Minibinder design against the flagellar protein FlgB

The starting design was an 82-residue helical minibinder, modelled with its first two helices lying against the flagellar biosynthesis protein FlgB from Parvularcula. The binding outcomes below, like the structures, come from computation and were never measured.

Target sequence: MIGSNNGILDLAKAMAEHAAFRQATVTENLAQANTPGYRAKEVAEFSEIFDGGDVLTTRVDQDAAIKPNGNSVSLEAQIVELAEARGQHDMALGLWERVLSMYTEALGRR

Starting binder sequence: MSREKVVREWLRIFALAFKRYVGKGDYENAVEFIVGFHAVLKEQGHEREFLEELSKLLRSLSGEERKEIEESLEEYLERISR

A model of the two together, with the target as the first chain:
């Protein structure tokens, strides 16, 4: 019996939600890339939140270099972050789809 | 580069989730994590990395925990293969 399917489905959903939140954060950074004084924001990795050491929120990216106008958004860095967030999102959907396939296979075999 | 970082993060998530559910004695969920993460990482071309991580995790388990995981995995595979 699969009486615990909430575990991996809940994990996949949480991973997708985190990835979407990270994508939104990158989008805001990009929108503010020319705003004097704006500091790039970041989101903790999912594993750090899952492990209980962090929370899902934005915070200033302490490692981002500050440009002469006080802005710390790097277009190149944000493109990388977006690709990572999209990759995480696609894999979370893949996990969710795989789990559903596992349940479908189980039902089809009785 | 960025793909490699994503895979390392996924292996950390797998390890944390697997250990959490084994620690609860929830071997059915732990096995589902094995099967689900294996399938996704294999499709992404990272099966070897996943199997290396799984091997490390299994070696870290008690003999009883390993036996439970093996039994639960065999039961799962029999259920879908028949």
């Amino acid at each position: 019996m699969i009486g615990s399917n909430n575990g991996i489905l809940d994990l996949a959903k949480a991973m997708a939600e985190h990835a979407a939140f990270r994508q939104a954060t990158v989008t805001e950074n990009l929108a503010q890339a020319n705003t004097p004084g704006y500091r790039a924001k970041e989101v903790a990795e999912f594993s750090e939140i899952f492990d209980g050491g962090d929370v899902l929120t934005t915070r200033v990216d302490q490692d981002a270099a500050i440009k002469p106008n006080g802005n710390s958004v790097s277009l190149e860095a944000q493109i990388v972050e977006l690709a990572e967030a999209r990759g995480q999102h696609d894999m979370a959907l893949g996990l969710w789809e795989r789990v559903l396939s596992m349940y479908t296979e189980a039902l089809g075999r009785r | 580069m960025s793909r490699e970082k994503v895979v390392r993060e996924w292996l950390r998530i797998f390890a944390l989730a697997f250990k959490r559910y084994v620690g609860k004695g929830d071997y059915e969920n732990a096995v589902e994590f094995i099967v689900g993460f294996h399938a996704v990482l294999k499709e992404q071309g990272h099966e070897r990395e996943f199997l290396e991580e799984l091997s490390k995790l299994l070696r870290s388990l008690s003999g009883e925990e390993r036996k439970e995981i093996e039994e639960s995995l065999e039961e799962y595979l029999e259920r879908i293969s028949r």

The binder's Trp10, Ile13, Phe33, Phe37 and Val40 covered a nonpolar patch formed by the target's Ile8, Leu11, Met15, Met91 and Leu95. Its first helix also ran along target residues Glu45 to Asp51, while its C-terminal end reached the target's Arg109. Every swap was made in the binder, and each trial was compared with the working design, the best one up to that point.

Trial 1, E9P/R12N/R82H, gave a large predicted loss. Binder Glu9 had hydrogen-bonded to the target's Ser47 and to the backbone at Phe46 and Ser47, with binder Arg12 alongside. The variant could not be placed reliably on the target. Proline cannot make those bonds and tends to break helices, which makes it a plausible cause, though it was not tested alone.

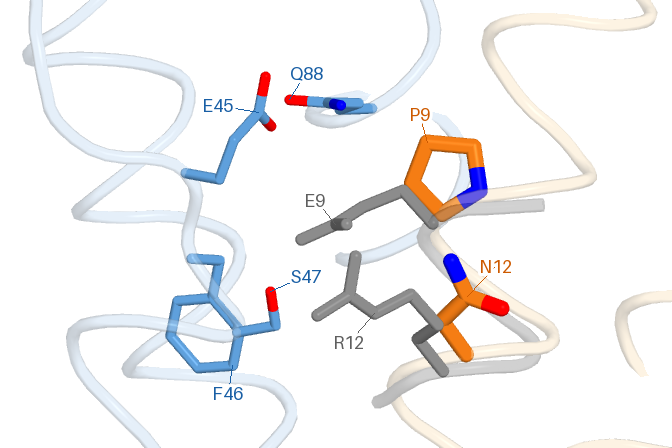
Close-up of E9P and R12N near target Glu45, Phe46, Ser47 and Gln88, with old side chains gray, new ones orange and target residues blue. Throughout, dashed lines are the polar contacts of just the one model drawn; only those that persist from model to model count as bonds in the text.

In trial 2, D26H left predicted affinity essentially unchanged and was not kept. Asp26, in a binder loop, only grazed the target's Ser4, and histidine found no lasting partner, so little seemed to be at stake there.

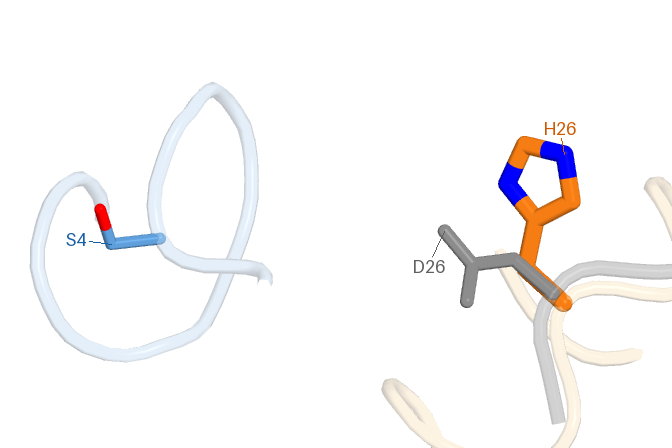
Close-up of D26H with target Ser4.

With S2V in trial 3, the modelled interaction got stronger, and this variant became the working design. Ser2, at the start of the binder's first helix, had rested against target Glu84, whereas valine lay against target Met91. Binder Phe37 also gained contact with target Met15. A small nonpolar side chain probably suited this edge of the hydrophobic patch better than a hydroxyl did.

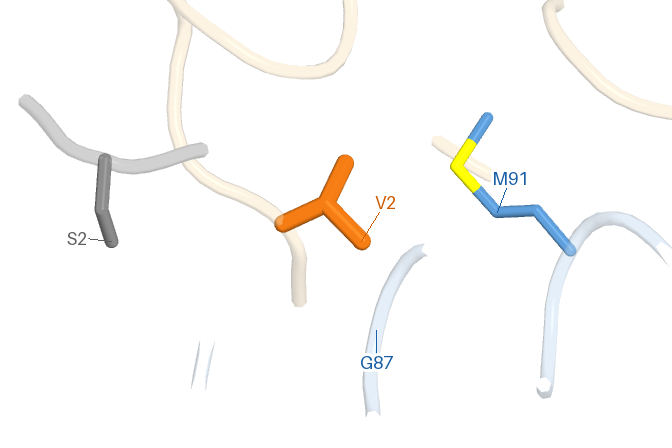
Close-up of S2V near target Gly87 and Met91, with the old binder laid onto the new pose.

Trial 4, R12H/A17L/Q44Y, underperformed by a wide margin in silico. His12 kept little of the arginine's contact with target Ser47, Leu17 reached target Leu11 as well as Phe50, and Tyr44 stayed on target Met91. Binder Arg20 gained a salt bridge to target Asp51, but binder Ile13 lost target Met15, and binder Leu16 lost Ser47 and Asp51. Added bulk may have lifted the first helix, although no one swap could be blamed.

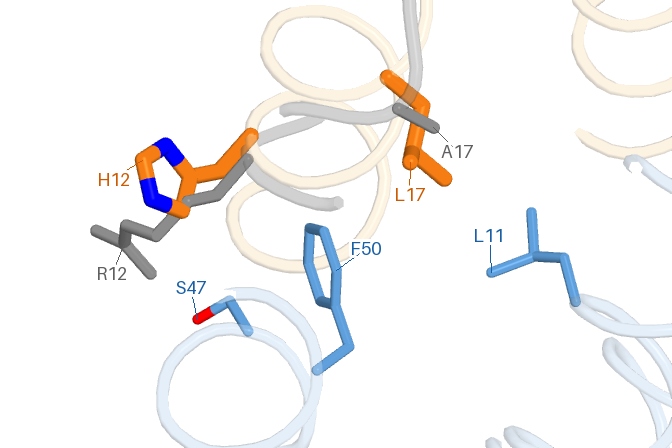
Close-up of A17L and R12H with target Leu11, Ser47 and Phe50.

Predicted affinity fell sharply with V2Y/A17L/N29T in trial 5. The replaced residues had touched the target's Met91 and Phe50 and hydrogen-bonded to its Asn5, respectively. The variant had no dependable binding geometry from which to read new contacts. A17L was shared with trial 4, which cast suspicion on a larger residue there without isolating it.

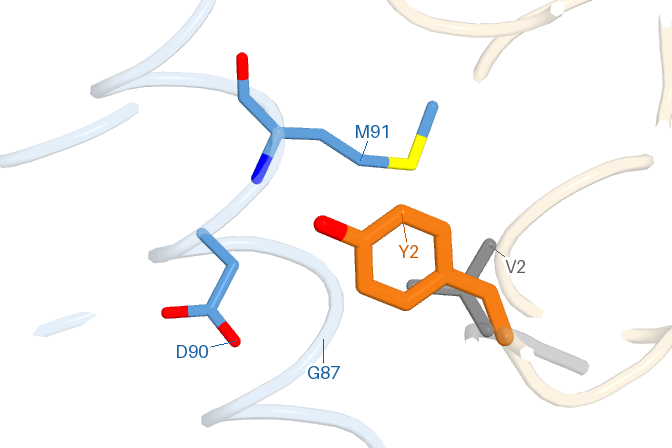
Close-up of V2Y with target Gly87, Asp90 and Met91.

Trial 6, V2S/V6I/A39E, was inferior by the score. Restoring serine moved binder position 2 from target Met91 back to Glu84, and binder Phe37 lost target Met15, undoing the changes of trial 3. Ile6 kept valine's partners, target Glu84 and Gln88, while Glu39 lay against target Arg98 without forming a salt bridge. The reversion alone could have accounted for a loss.

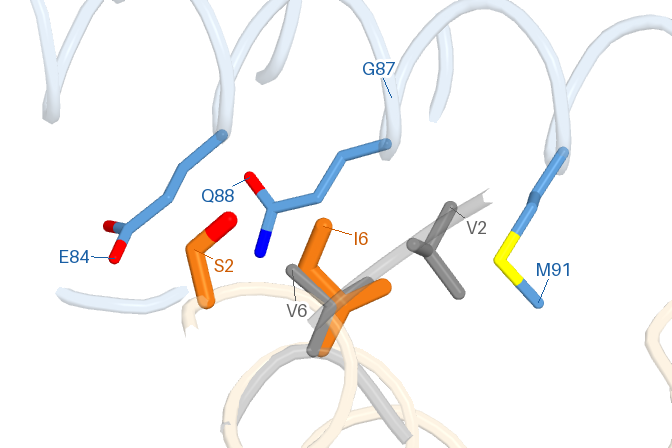
Close-up of V6I and V2S with target Glu84, Gly87, Gln88 and Met91.

L16S/N29H/V35L, in trial 7, made no appreciable predicted difference and was set aside. Ser16 gave up leucine's contact with target Ser47 but stayed beside Phe50 and hydrogen-bonded to Asp51, which also gained a salt bridge from binder Arg20. His29 lost the hydrogen bond to target Asn5, and Leu35 remained on target Met102. The new polar bonds may have offset what was lost.

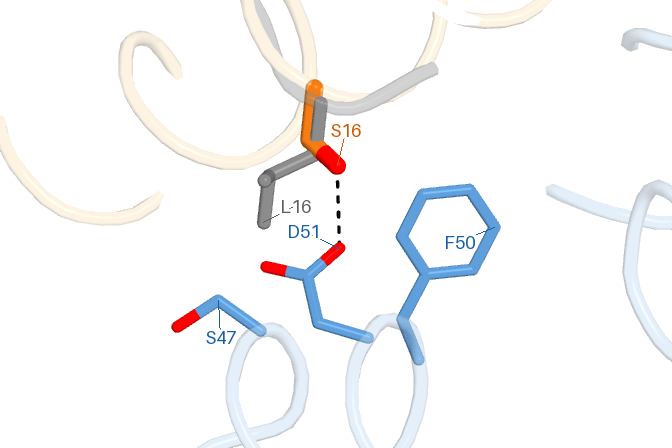
Close-up of L16S with target Ser47, Phe50 and Asp51.

In trial 8, I13F made the modelled interaction much weaker. Phenylalanine kept isoleucine's contacts with target Leu11, Met15, Phe46 and Ser47 and added Phe50. On the binder's second helix, however, Phe33 lost target Gly7, and Phe37 lost target Leu11 and Met15. The ring was probably too large for this site, wedging its neighbors off the target even as it touched more itself.

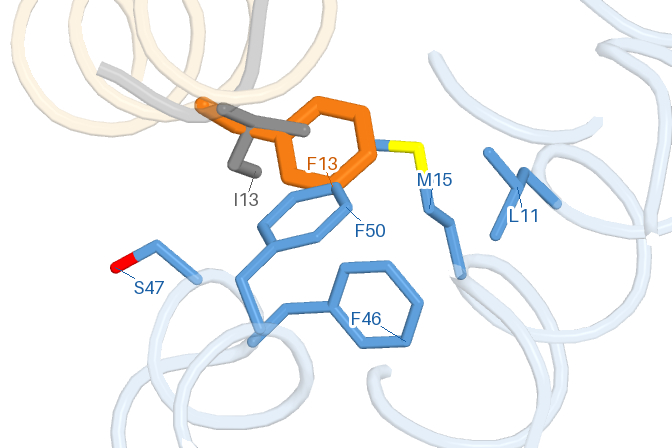
Close-up of I13F with target Leu11, Met15, Phe46, Ser47 and Phe50.

Trial 9, E9M/V35Y/R82W, produced a large predicted loss. Met9 lay against target Gln88 and made none of glutamate's hydrogen bonds to Phe46 and Ser47. Tyr35 stayed on target Met102, and Trp82 merely brushed target Arg110. As in trial 1, other swaps clouded the result, but the hydrogen bonds of Glu9 appeared worth its awkward closeness to the target's like-charged Glu45.

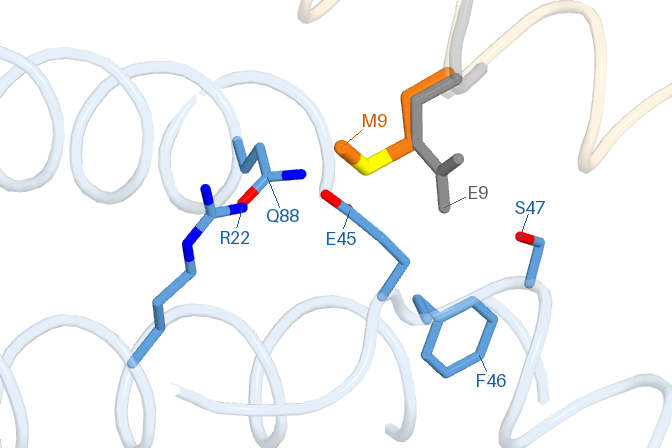
Close-up of E9M with target Arg22, Glu45, Phe46, Ser47 and Gln88.

R12Q underperformed the working design in silico in trial 10. Glutamine still touched target Ser47, but binder Leu16 lost that residue and binder Phe37 lost target Met15. Arginine's length or its positive charge, near an acidic stretch of the target, may have helped seat the helix, though the direct contacts did not explain the loss.

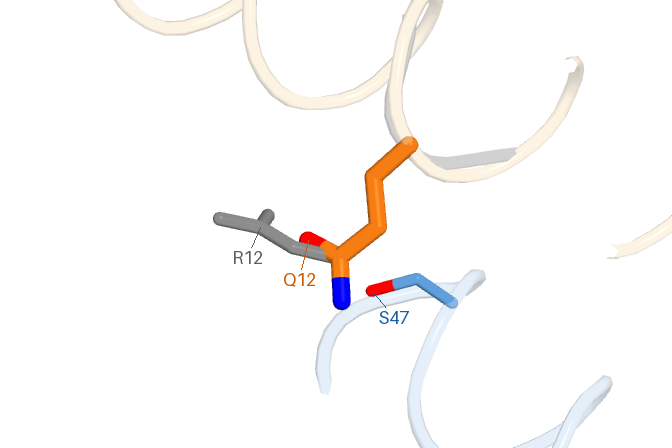
Close-up of R12Q with target Ser47.

In trial 11, G36K/F37V/L41Q was far inferior by the score, and the complex could not be modelled with any certainty. Binder Gly36 had sat close to target Ile8, Leu95, Arg98 and Met102, where a lysine would probably find little room. Valine removed the ring that had covered target Leu11, Met15 and Leu95, and glutamine put a polar group near target Met91. Any of these could have contributed.

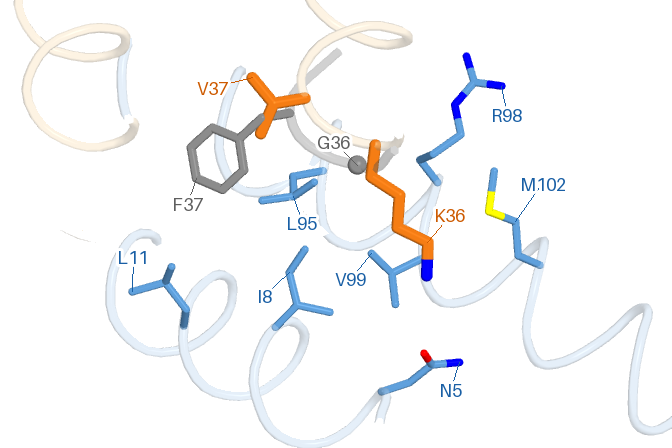
Close-up of G36K and F37V with target Ile8, Leu11, Leu95, Arg98 and Met102.

Predicted affinity held steady with R82D in trial 12, and the swap was not adopted. The binder's last residue made only glancing contact with target Arg109 in either form, which probably explains why reversing its charge did so little.

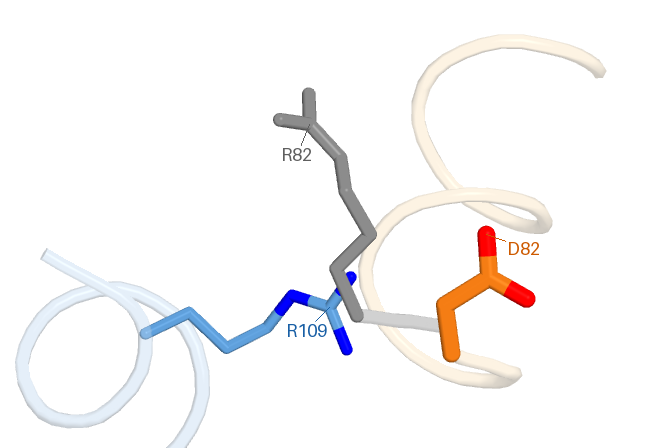
Close-up of R82D with target Arg109.

Trial 13, W10F/I13V/R79K, brought a predicted gain and became the working design. Phe10 kept tryptophan's contacts with target Met15, Met91 and Leu95, giving up Ala92. Val13 retained all of isoleucine's partners, and Lys79 preserved a backbone hydrogen bond to target Arg109. Binder Val2 now met target Ala83 and Glu84, while binder Phe37 traded target Met15 for Ile8. Smaller nonpolar side chains may have let the helices settle more comfortably, in keeping with trial 8, but the gain could not be assigned to one swap.

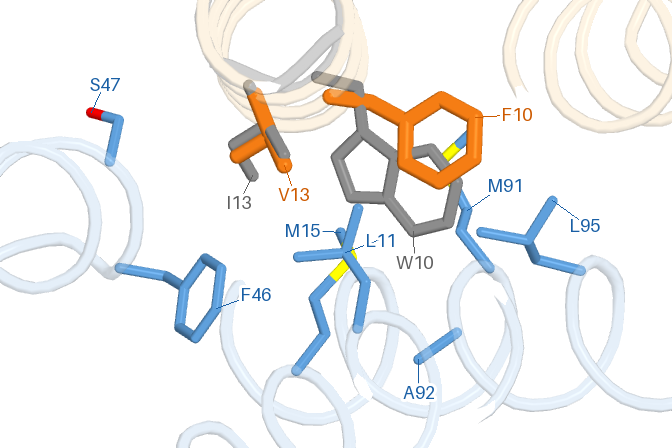
Close-up of I13V and W10F with target Leu11, Met15, Phe46, Ser47, Met91, Ala92 and Leu95.

With F10Y in trial 14, predicted affinity fell. Tyrosine hydrogen-bonded to the target backbone at Gln88 and Ala92 but lost Leu95, and a salt bridge between binder Glu43 and target Arg98 disappeared. Burying a hydroxyl means stripping it of water, and in this nonpolar site the new bonds apparently did not repay that cost.

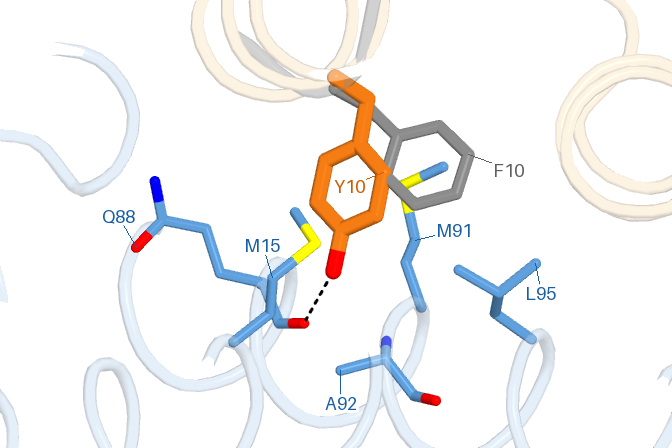
Close-up of F10Y with target Met15, Gln88, Met91, Ala92 and Leu95.

K5L/F10P/V35I weakened the modelled interaction greatly in trial 15. Leu5 could not form lysine's salt bridges to target Glu45 and Glu84. Pro10 touched only target Met91, losing Met15 and Leu95, while Ile35 stayed on target Met102. Binder Val2 and Val6 also lost contacts. The missing charge, the missing ring and a proline within the helix were all plausible causes.

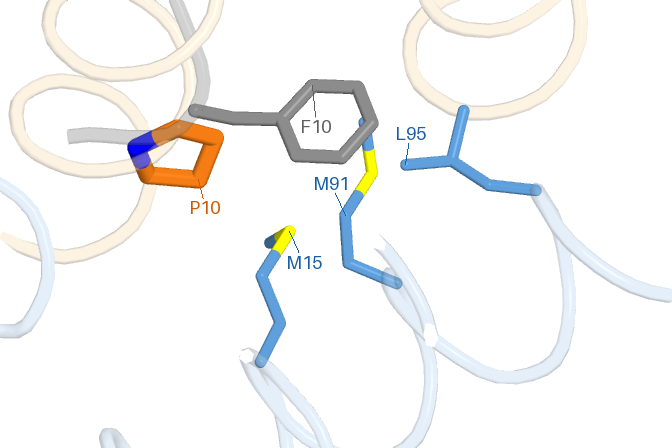
Close-up of F10P with target Met15, Met91 and Leu95.

Trial 16, L16M/N29M/S81I, underperformed heavily in silico. Met16 kept leucine's contacts with target Ser47, Phe50 and Asp51, Met29 pressed more closely on target Gly7 and Ile8, and position 81 remained marginal. Elsewhere, binder Glu9 lost its hydrogen bond to the backbone of target Phe46, and binder Phe33 lost target Gly7. The swapped residues' own contacts did not explain the loss, which may have reflected a shift of the whole binder.

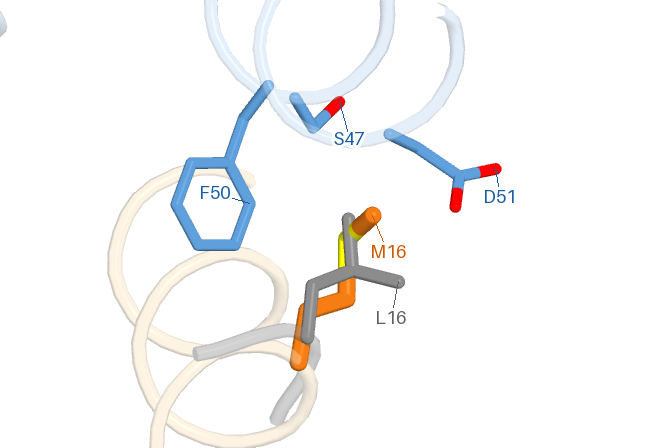
Close-up of L16M with target Ser47, Phe50 and Asp51.

In trial 17, I69V was about level with the working design by the score and was not retained. Neither side chain at this site in the binder's fourth helix engaged the target. Contacts shifted elsewhere, including loss of the bridge from binder Glu43 to target Arg98, so that bridge seemed dispensable.

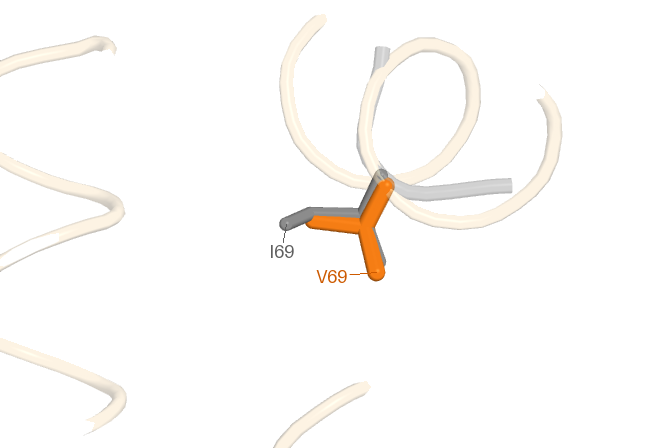
Close-up of I69V, with no target residue near enough to be drawn.

H46Y, in trial 18, gave neither a predicted gain nor a loss and was not carried forward. Both histidine and tyrosine, in the binder's third helix, stayed clear of the target.

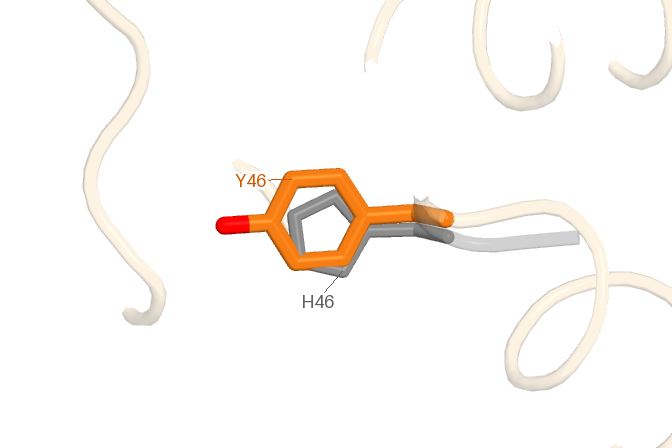
Close-up of H46Y, with no target residue near enough to be drawn.

The best design overall came from trial 13 and carried S2V/W10F/I13V/R79K. It far outperformed the starting design in silico, and its interface was predicted with confidence.

Final binder sequence: MVREKVVREFLRVFALAFKRYVGKGDYENAVEFIVGFHAVLKEQGHEREFLEELSKLLRSLSGEERKEIEESLEEYLEKISR

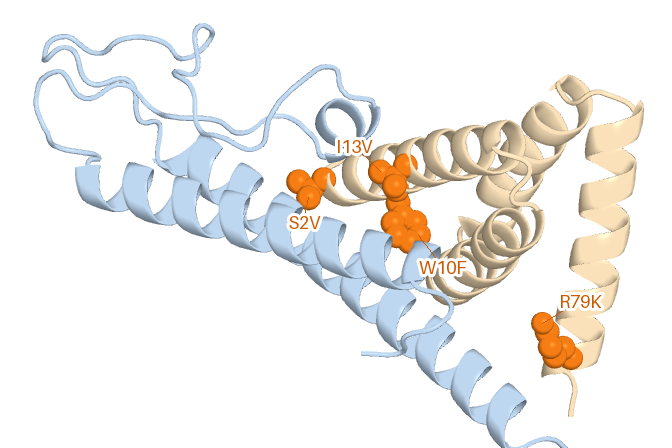
The whole final complex, with the target pale blue, the binder pale orange and side chains that differ from the start as orange spheres.

Against this target, the predictions favored closely fitted nonpolar side chains over Ile8, Leu11, Met15, Met91 and Leu95. In the binder, that meant phenylalanine rather than tyrosine at position 10, a compact residue such as valine at 13, and valine at 2 on the patch's edge. Phe33, Phe37 and Val40 completed the cover. Ala17 and Gly36 were probably best left small, though they were changed only in combinations.

Around that core, the favored designs kept binder Lys5 paired with target Glu45 and Glu84, binder Glu9 hydrogen-bonded to target Phe46 and Ser47, and binder Arg12 beside Ser47. The evidence for Lys5 and Glu9 likewise came from combined swaps. The changes tried at binder positions 26, 46, 69 and 82 alone mattered little. The predictions argued against an aromatic ring at 13, a buried hydroxyl at 10 and, less directly, proline in the first helix. Extra contacts made by one side chain were a poor guide when they came at the expense of its neighbors' fit.